The surface this nanobody covers is a patch of β-strands and adjoining loops, where hydrophobic side chains lie among charged and polar ones. It belongs to a bacterial ATP synthase F1 complex delta/epsilon subunit N-terminal domain-containing protein. Every structure and binding effect here is a computational prediction, with no experimental measurement behind it.

Target sequence: MKKFKFELVGIEKNYLEEEIEALICETDLGEISILANHHPLITVVKKGEIKIKKNGEIQKILLPFDSILEVKENKARILTMFPI

Starting nanobody (VHH): QVQLVESGGGSVQAGGSLRLSCAASGKILSFELMGWFRQAPGKEREGVAALRPDIRYTYYADSVKGRFTVSLDNAKNTVYLQMNSLKPEDTALYYCAARESFSNKPLLPSEYDYWGQGTQVTVSA

The two are predicted to dock like this:
């Protein structure tokens, strides 16, 4: 399965860097799935449980804050910051 | 000063289970990584499992995947290693370790800053 780079970063630190097959998270418009070579996207994702698919397995991640997802150039990055 | 204290080691027969505990003097959610390592006689210390506490993300060595589970009880400020289906090859001195800054090498012993004294696990055939 095709892979892409996933980063979960905060204001002053990185939380996670992985090469993954899918990112599943919740937006205001419902659940979205990001796969390799997804078109460019910037959206808000809700705090709480998100999921990644890595090596055929689903792993859960606790997203500590409502965050911004940026997808471009075969990379997905979630910017998770202390609530404003 | 960070102090880590392991407990729960002992002797079991193959196929048995043990749960190791690592109590920390500092707040576990402030660490980037908490890890479990082991060292068998005559071998180098190797990574077993690790946890990113604040996002509850886990890592496992291939040799223990599916048999061991790392978890966090934030109320008790304690990390656990549940070891099931134990094999004689799992016999080792088990260590808890912690790291404050980011690392993308969660199972590499040289990446960790703080270490406990270890607890012995012995698995007989």
């Amino acid at each position: 399965m095709k892979k892409f780079k996933f980063e979960l970063v905060g204001i002053e630190k990185n939380y996670l860097e992985e090469e993954i097959e899918a990112l599943i998270c919740e937006t205001d418009l419902g659940e979205i799935s990001i796969l390799a070579n997804h078109h460019p996207l910037i959206t808000v994702v809700k705090k709480g449980e998100i999921k990644i698919k890595k090596n055929g397995e689903i792993q859960k991640i606790l997203l500590p804050f409502d965050s911004i997802l940026e997808v471009k150039e075969n990379k997905a990055r979630i910017l998770t910051m202390f609530p404003i | 000063q960070v102090q880590l204290v392991e407990s729960g080691g002992g002797s079991v027969q193959a196929g048995g289970s043990l749960r190791l505990s690592c109590a920390a003097s500092g707040k576990i959610l402030s660490f980037e990584l908490m890890g479990w390592f082991r060292q068998a006689p005559g071998k180098e210390r190797e990574g077993v499992a690790a946890l990113r506490p604040d996002i509850r993300y886990t890592y496992y060595a291939d040799s223990v995947k599916g048999r061991f589970t790392v978890s966090l009880d934030n109320a008790k400020n304690t990390v656990y290693l549940q070891m099931n289906s134990l094999k004689p090859e799992d016999t080792a001195l088990y260590y808890c370790a912690a790291r404050e800054s980011f690392s993308n090498k969660p199972l590499l012993p040289s990446e960790y800053d703080y270490w406990g004294q270890g607890t012995q696990v012995t698995v007989s055939a």

Residues are numbered sequentially along each chain, without an antibody numbering scheme. The binder makes most of its contacts through CDR2, with others from CDR1 and CDR3. Each variant is built on and compared with the working design, the best so far, which is initially the starting nanobody.

R52→H/F102→W alters two binder residues near target L16: R52 in CDR2 rests against that leucine, and F102 in CDR3 covers target N14, L16 and E17. After these changes, the predicted affinity is lower. The variant has no reliable bound position, and the effect of the shorter histidine cannot be separated from that of the bulkier tryptophan.

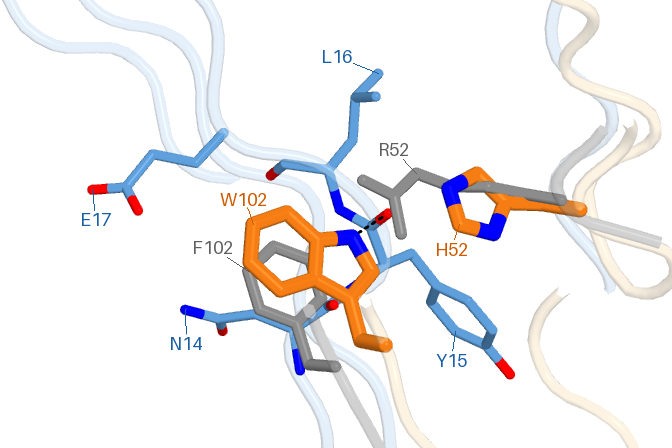
F102→W and R52→H beside target N14, Y15, L16 and E17, with old side chains gray, new ones orange and target residues blue. Each close-up shows one of several predicted models, with close polar atoms joined by dashes; the description keeps to bonds found in a majority of the models.

E32→Y puts an aromatic ring in place of the CDR1 glutamate that forms a salt bridge with target K13. The prediction classes it as strongly affinity-reducing. Its new contacts are uncertain, but the ring may be too bulky for this polar spot.

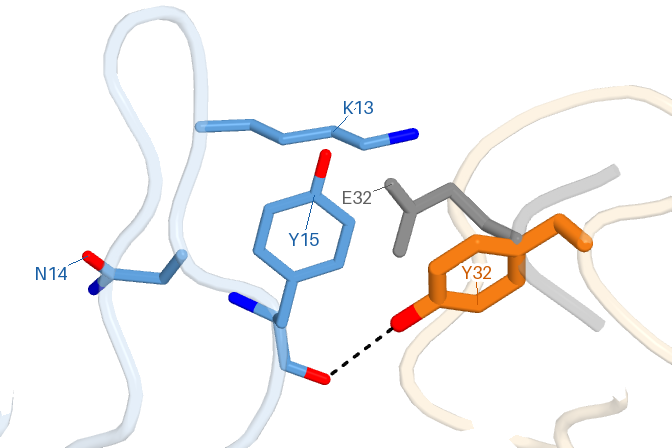
E32→Y near target K13, N14 and Y15.

D54→L/Y57→F/F102→V changes both CDR2 and CDR3. Binder D54 pairs with target K13 and touches Y15. Binder Y57 lies across target L16, E18, I52, Q59 and I61, hydrogen bonding to E18 and Q59, while binder F102 covers target N14, L16 and E17. The resulting binder is expected to grip the target less firmly than the working design. No dependable pose emerges. Losing the CDR3 ring could cost packing, but no single change can be blamed.

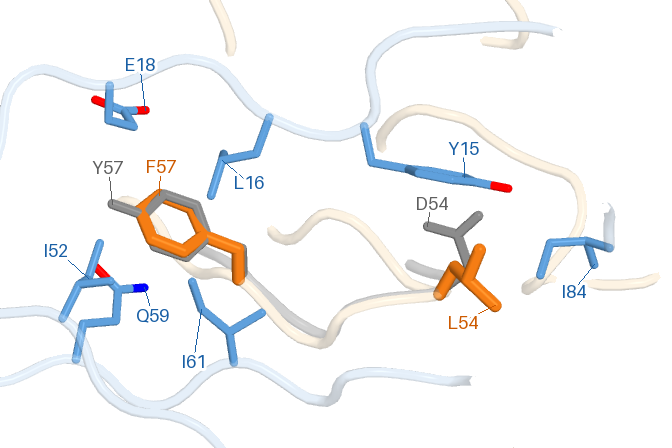
Y57→F and D54→L with target Y15, L16, E18, I52, Q59, I61 and I84.

N104→T replaces a CDR3 asparagine that only grazes target E17. After this change, the computed affinity is about the same. Threonine grazes E17 too, suggesting that either small polar residue fits this edge, and the working design keeps N104.

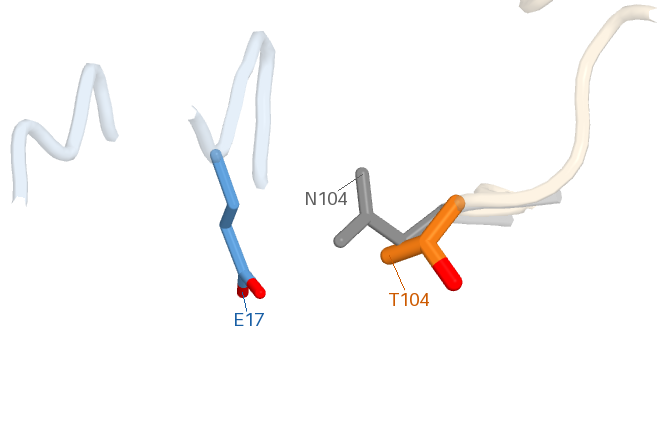
N104→T beside target E17.

E32→Q removes the charge from the binder's salt bridge partner for target K13 while preserving its shape. The change is predicted to be roughly affinity-neutral and is not adopted here. Q32 hydrogen bonds to the backbone of target N14, which may make up for the lost ion pair.

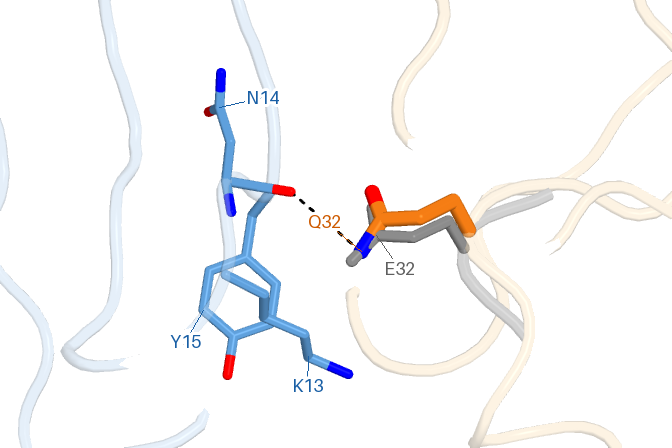
E32→Q with target K13, N14 and Y15.

I55→M alters the CDR2 residue that nestles among target L8, Y15, L16 and I61 and shares a backbone hydrogen bond with target L62. It yields a binder modelled to hold the target far less firmly. The binding geometry is unresolved; a long, flexible methionine may fill this hydrophobic site less well than a compact, branched isoleucine.

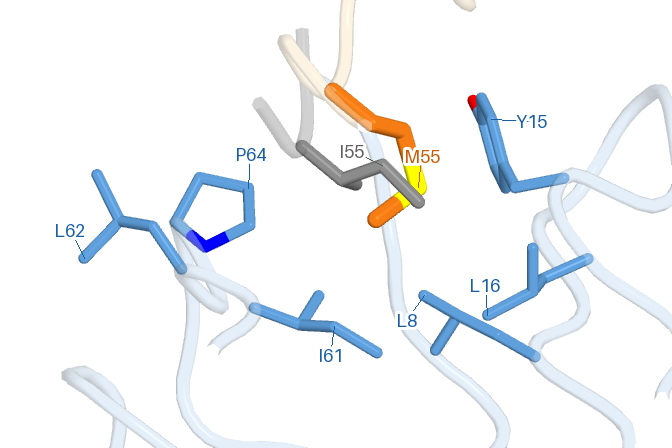
I55→M among target L8, Y15, L16, I61, L62 and P64.

T58→S trims a methyl group from a CDR2 residue whose backbone hydrogen bonds to target Q59. Afterward, the predicted affinity is essentially unchanged. Serine keeps the bond, as is reasonable for a main-chain interaction, and T58 stays in the working design.

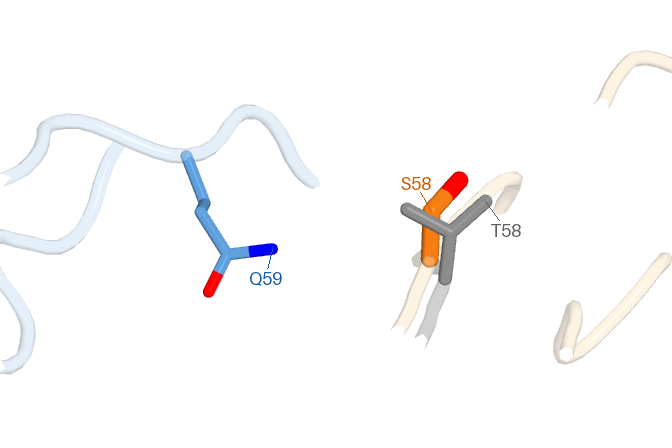
T58→S next to target Q59.

I55→L/Y57→N reshapes the binder's contact with target L8, Y15, L16 and I61 and removes the neighboring ring that spans target L16, E18, I52, Q59 and I61. By prediction, the pair is strongly affinity-reducing. The variant cannot be placed with confidence, and either change could disturb the shared packing over target L16 and I61.

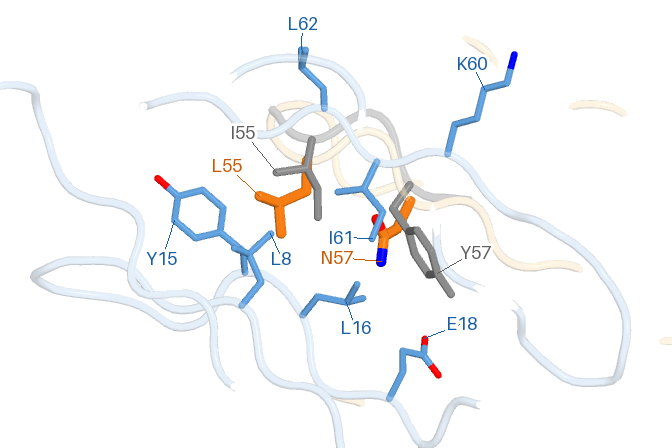
Y57→N and I55→L laid onto the working design's pose, with target L8, Y15, L16, E18, K60, I61 and L62.

R52→Q substitutes a shorter, neutral side chain for the arginine resting on target L16. This binder is expected to grip less firmly than the working design. Its contacts are undetermined, but arginine's reach or its positive charge near target E18 may matter.

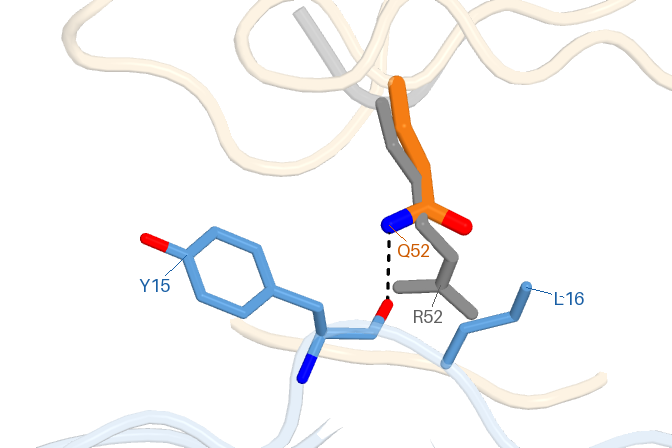
R52→Q beside target Y15 and L16.

E32→Q/N104→T combines two changes already tried singly, at the binder residues that pair with target K13 and skim target E17. With both in place, the computed affinity is much lower. There is no trustworthy pose, and the earlier contacts do not explain the drop. Changes that look neutral separately need not be neutral together.

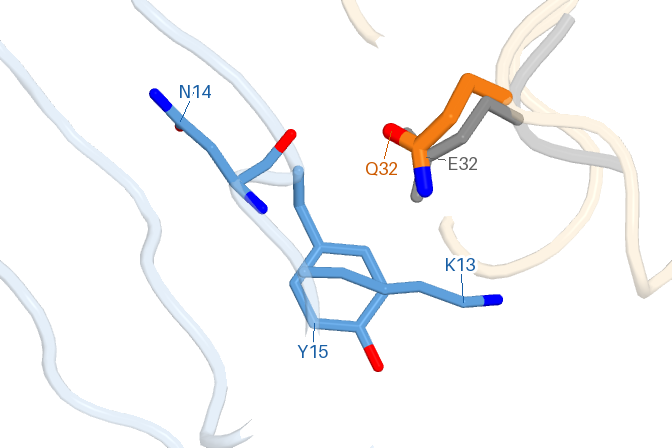
The E32→Q part of the pair, with target K13, N14 and Y15.

Y57→N, now alone, puts a small amide where the binder's tyrosine covers target L16, I52 and I61 and hydrogen bonds to E18 and Q59. Its predicted class is strongly affinity-reducing. No clear binding mode remains, plausibly because asparagine cannot cover the surface that the ring does.

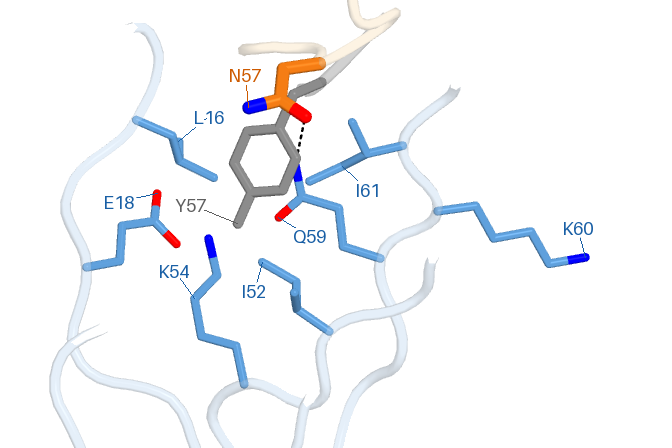
Y57→N facing target L16, E18, I52, K54, Q59, K60 and I61.

R52→D/T58→Y/F102→W reverses the binder's charge beside target L16, enlarges the residue bonded to target Q59, and widens the ring over target N14, L16 and E17. The modelled grip is far weaker than the working design's. The pose is uncertain; repulsion between aspartate and target E18 is one possible cause, and crowding by the larger rings another.

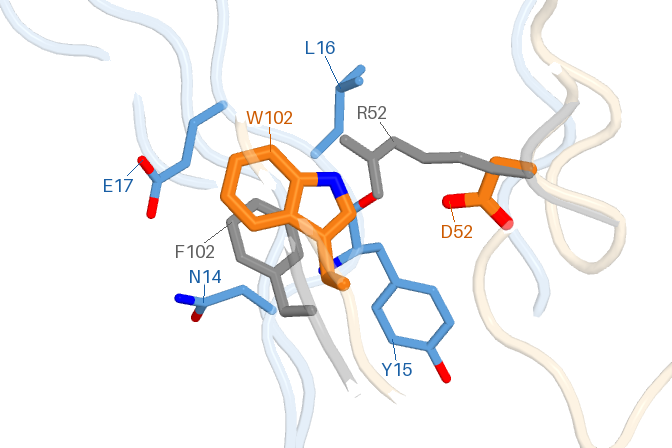
F102→W and R52→D superposed on the working design's pose, near target N14, Y15, L16 and E17.

Y57→Q gives the binder a longer amide than asparagine in place of the ring across target L16, E18, I52, Q59 and I61. After this change, the predicted affinity is much lower. No contacts can be assigned reliably, but both amide results suggest that this site needs a broad nonpolar face.

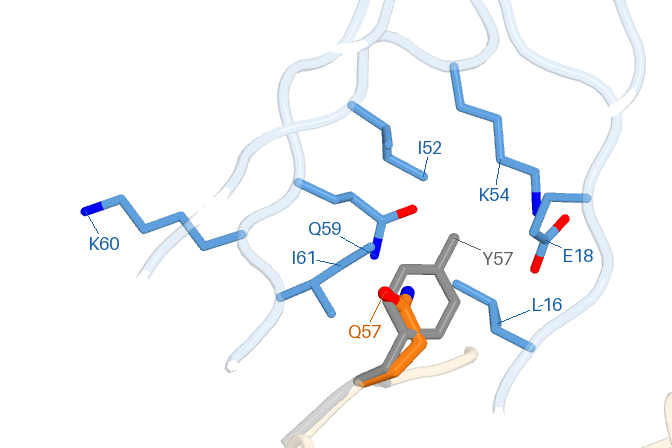
Y57→Q laid onto the working design's pose, with target L16, E18, I52, K54, Q59, K60 and I61.

E32→Q/Y57→F neutralizes the binder's partner for target K13 and removes the hydroxyl from the tyrosine that hydrogen bonds to target E18 and Q59. The pair is predicted to be affinity-enhancing, and this variant becomes the working design.

F57 still lies on target L16, E18, Q59 and I61, without the hydrogen bonds or the contact with target I52, while Q32 only brushes target N14 and Y15. Elsewhere, binder Y59 gains packing against target E18, and binder I55 loses its backbone bond to target L62. The ring therefore seems to matter more than its hydroxyl. Since E32→Q alone is about neutral, phenylalanine probably contributes, though it may depend on having Q32 alongside.

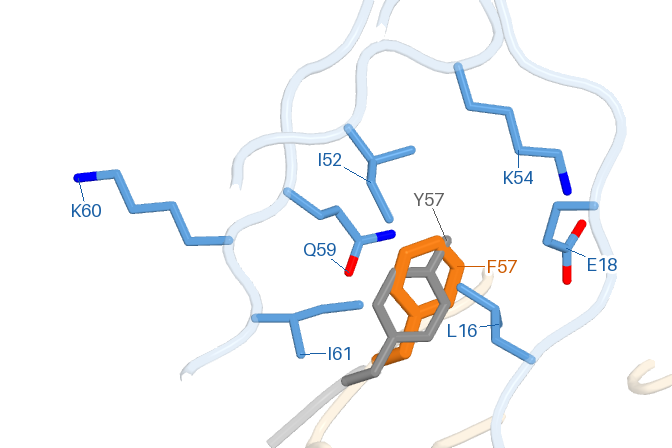
Y57→F against target L16, E18, I52, K54, Q59, K60 and I61.

S110→D adds a negative charge at a CDR3 position with no lasting target contact. It yields a binder expected to hold on far less firmly. No pose is well defined, and direct contacts do not explain the loss; an effect on the loop's shape is one possibility.

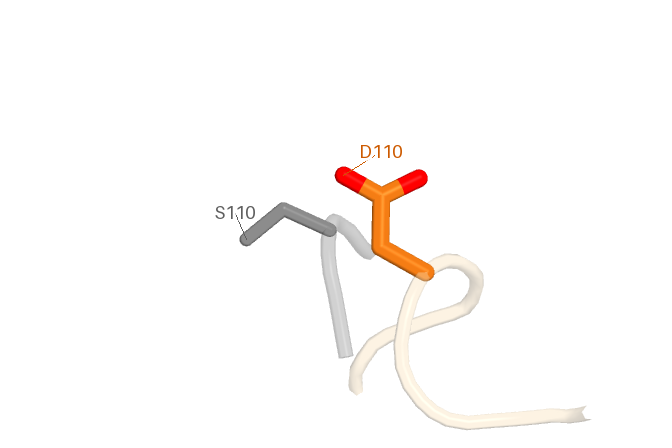
S110→D, with no target residue close enough to be drawn.

R56→N shortens and neutralizes a CDR2 residue that, in the working design, only brushes target Q59. After the change, the computed affinity is higher, and N56 is carried forward. It touches Q59 just as lightly, but binder Q32 gains a hydrogen bond to the backbone of target N14. The benefit may be indirect, through a small shift in how the loops sit.

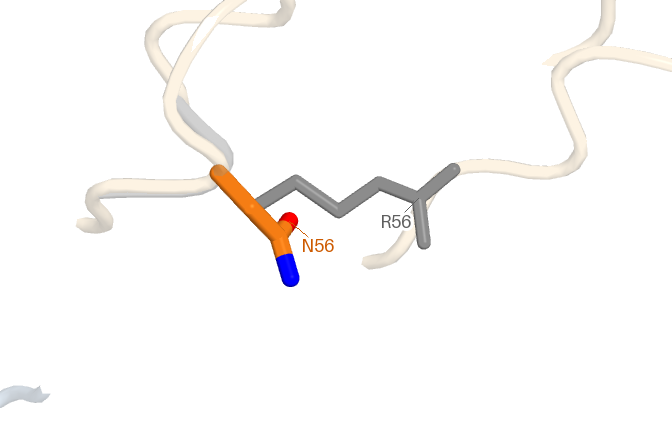
R56→N, with no target residue within drawing range.

F31→L/D54→I/N104→T involves all three CDRs. Binder F31 has no persistent target contact, D54 forms a salt bridge with target K13 and leans on Y15, and N104 skims target E17. The prediction classes the set as affinity-enhancing, and all three changes enter the working design.

L31 still makes no steady contact, I54 lies against target Y15 and F82, and T104 sits more closely on target E17. Binder I55 gains target F82 and loses I84, and binder F102 gains target Y15. Binder R52 loses its packing on target L16 and a salt bridge it had formed with E18. A wider nonpolar contact around target Y15 and F82 may outweigh the lost ion pairs, although the gain cannot be assigned to one change.

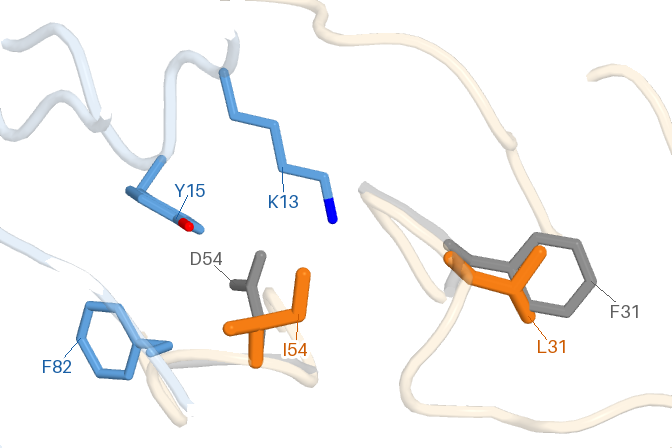
D54→I and F31→L with target K13, Y15 and F82.

Q32→S/I54→R/F102→K shortens the binder residue bonded to the target N14 backbone and puts positive charges at two packing positions, one on target Y15 and F82 and the other along target N14 to E17. The resulting binder is predicted to grip far less firmly. It has no reliable placement, and lost nonpolar packing is a plausible cause, as is serine's shorter reach.

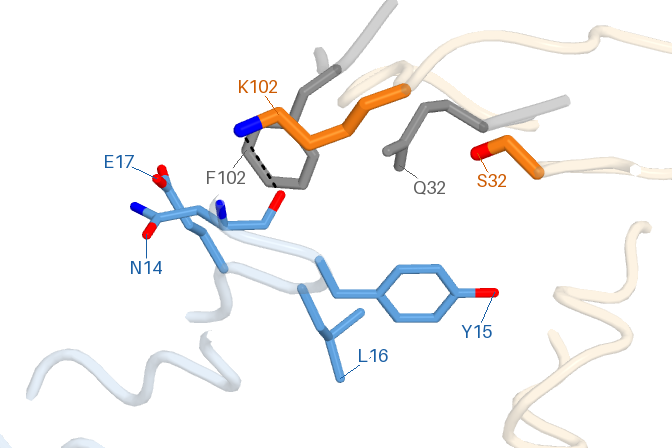
F102→K and Q32→S near target N14, Y15, L16 and E17.

R52→V/F57→H/T104→Y replaces the binder arginine now lightly touching target Y15, L16 and E18, the phenyl ring on target L16, E18, Q59 and I61, and the threonine on target E17. After these changes, the modelled affinity is much lower. The new contacts are unknown. A smaller, more polar residue at binder position 57 echoes the amide variants, but either accompanying change could also be responsible.

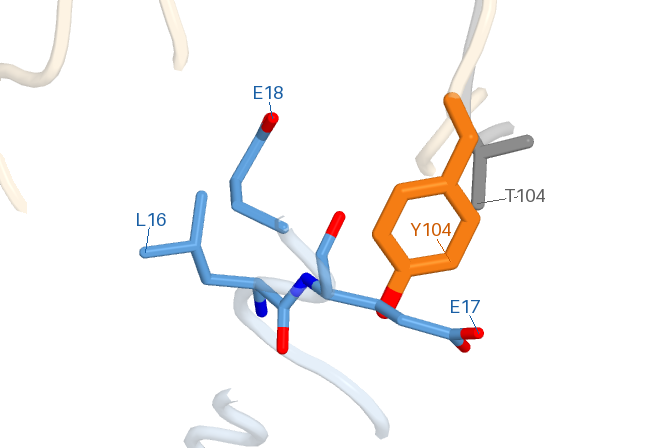
T104→Y superposed on the working design's pose, beside target L16, E17 and E18.

The best design overall carries F31→L/E32→Q/D54→I/R56→N/Y57→F/N104→T. It is predicted to bind far better than the starting nanobody, and its interface is modelled with confidence.

Final sequence: QVQLVESGGGSVQAGGSLRLSCAASGKILSLQLMGWFRQAPGKEREGVAALRPIINFTYYADSVKGRFTVSLDNAKNTVYLQMNSLKPEDTALYYCAARESFSTKPLLPSEYDYWGQGTQVTVSA

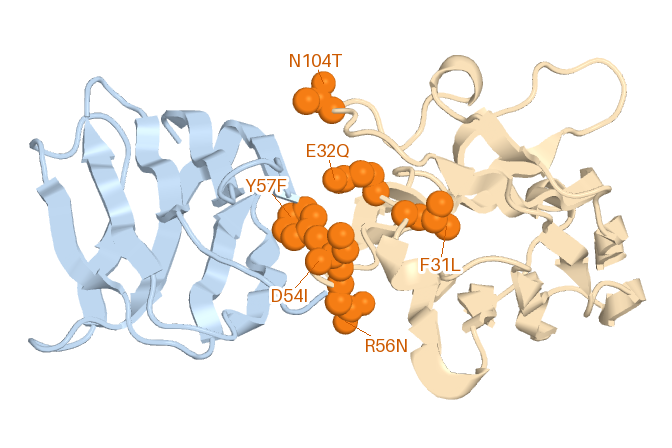
The whole final complex, with the target pale blue, the binder pale orange and side chains that differ from the start as orange spheres.

The predictions favor a binder that lays a hydrophobic CDR2 surface across this target. That means isoleucine at 55 against target L8, Y15, L16, I61 and F82, and a phenyl ring at 57 over target L16, E18, Q59 and I61. Isoleucine at 54, favored as part of a combination, extends the surface over target Y15 and F82, while F102 in CDR3 covers target N14 to E17.

Around that core, they favor neutral polar residues: binder Q32 bonded to the target N14 backbone, binder T58 bonded to target Q59, binder Y59 bonded to and resting on target E18, and binder T104 against target E17. Asparagine is preferred to arginine at binder position 56, and neither original salt bridge to target K13 appears essential.

In the binder, the predictions argue against tyrosine at 32, methionine at 55, amides at 57 and aspartate at 110. They also favor keeping R52 and F102, although F102 is only ever replaced together with other residues. Combinations need their own evaluation, since E32→Q and N104→T are predicted to weaken binding greatly as a pair on the starting nanobody, yet both belong to the best design.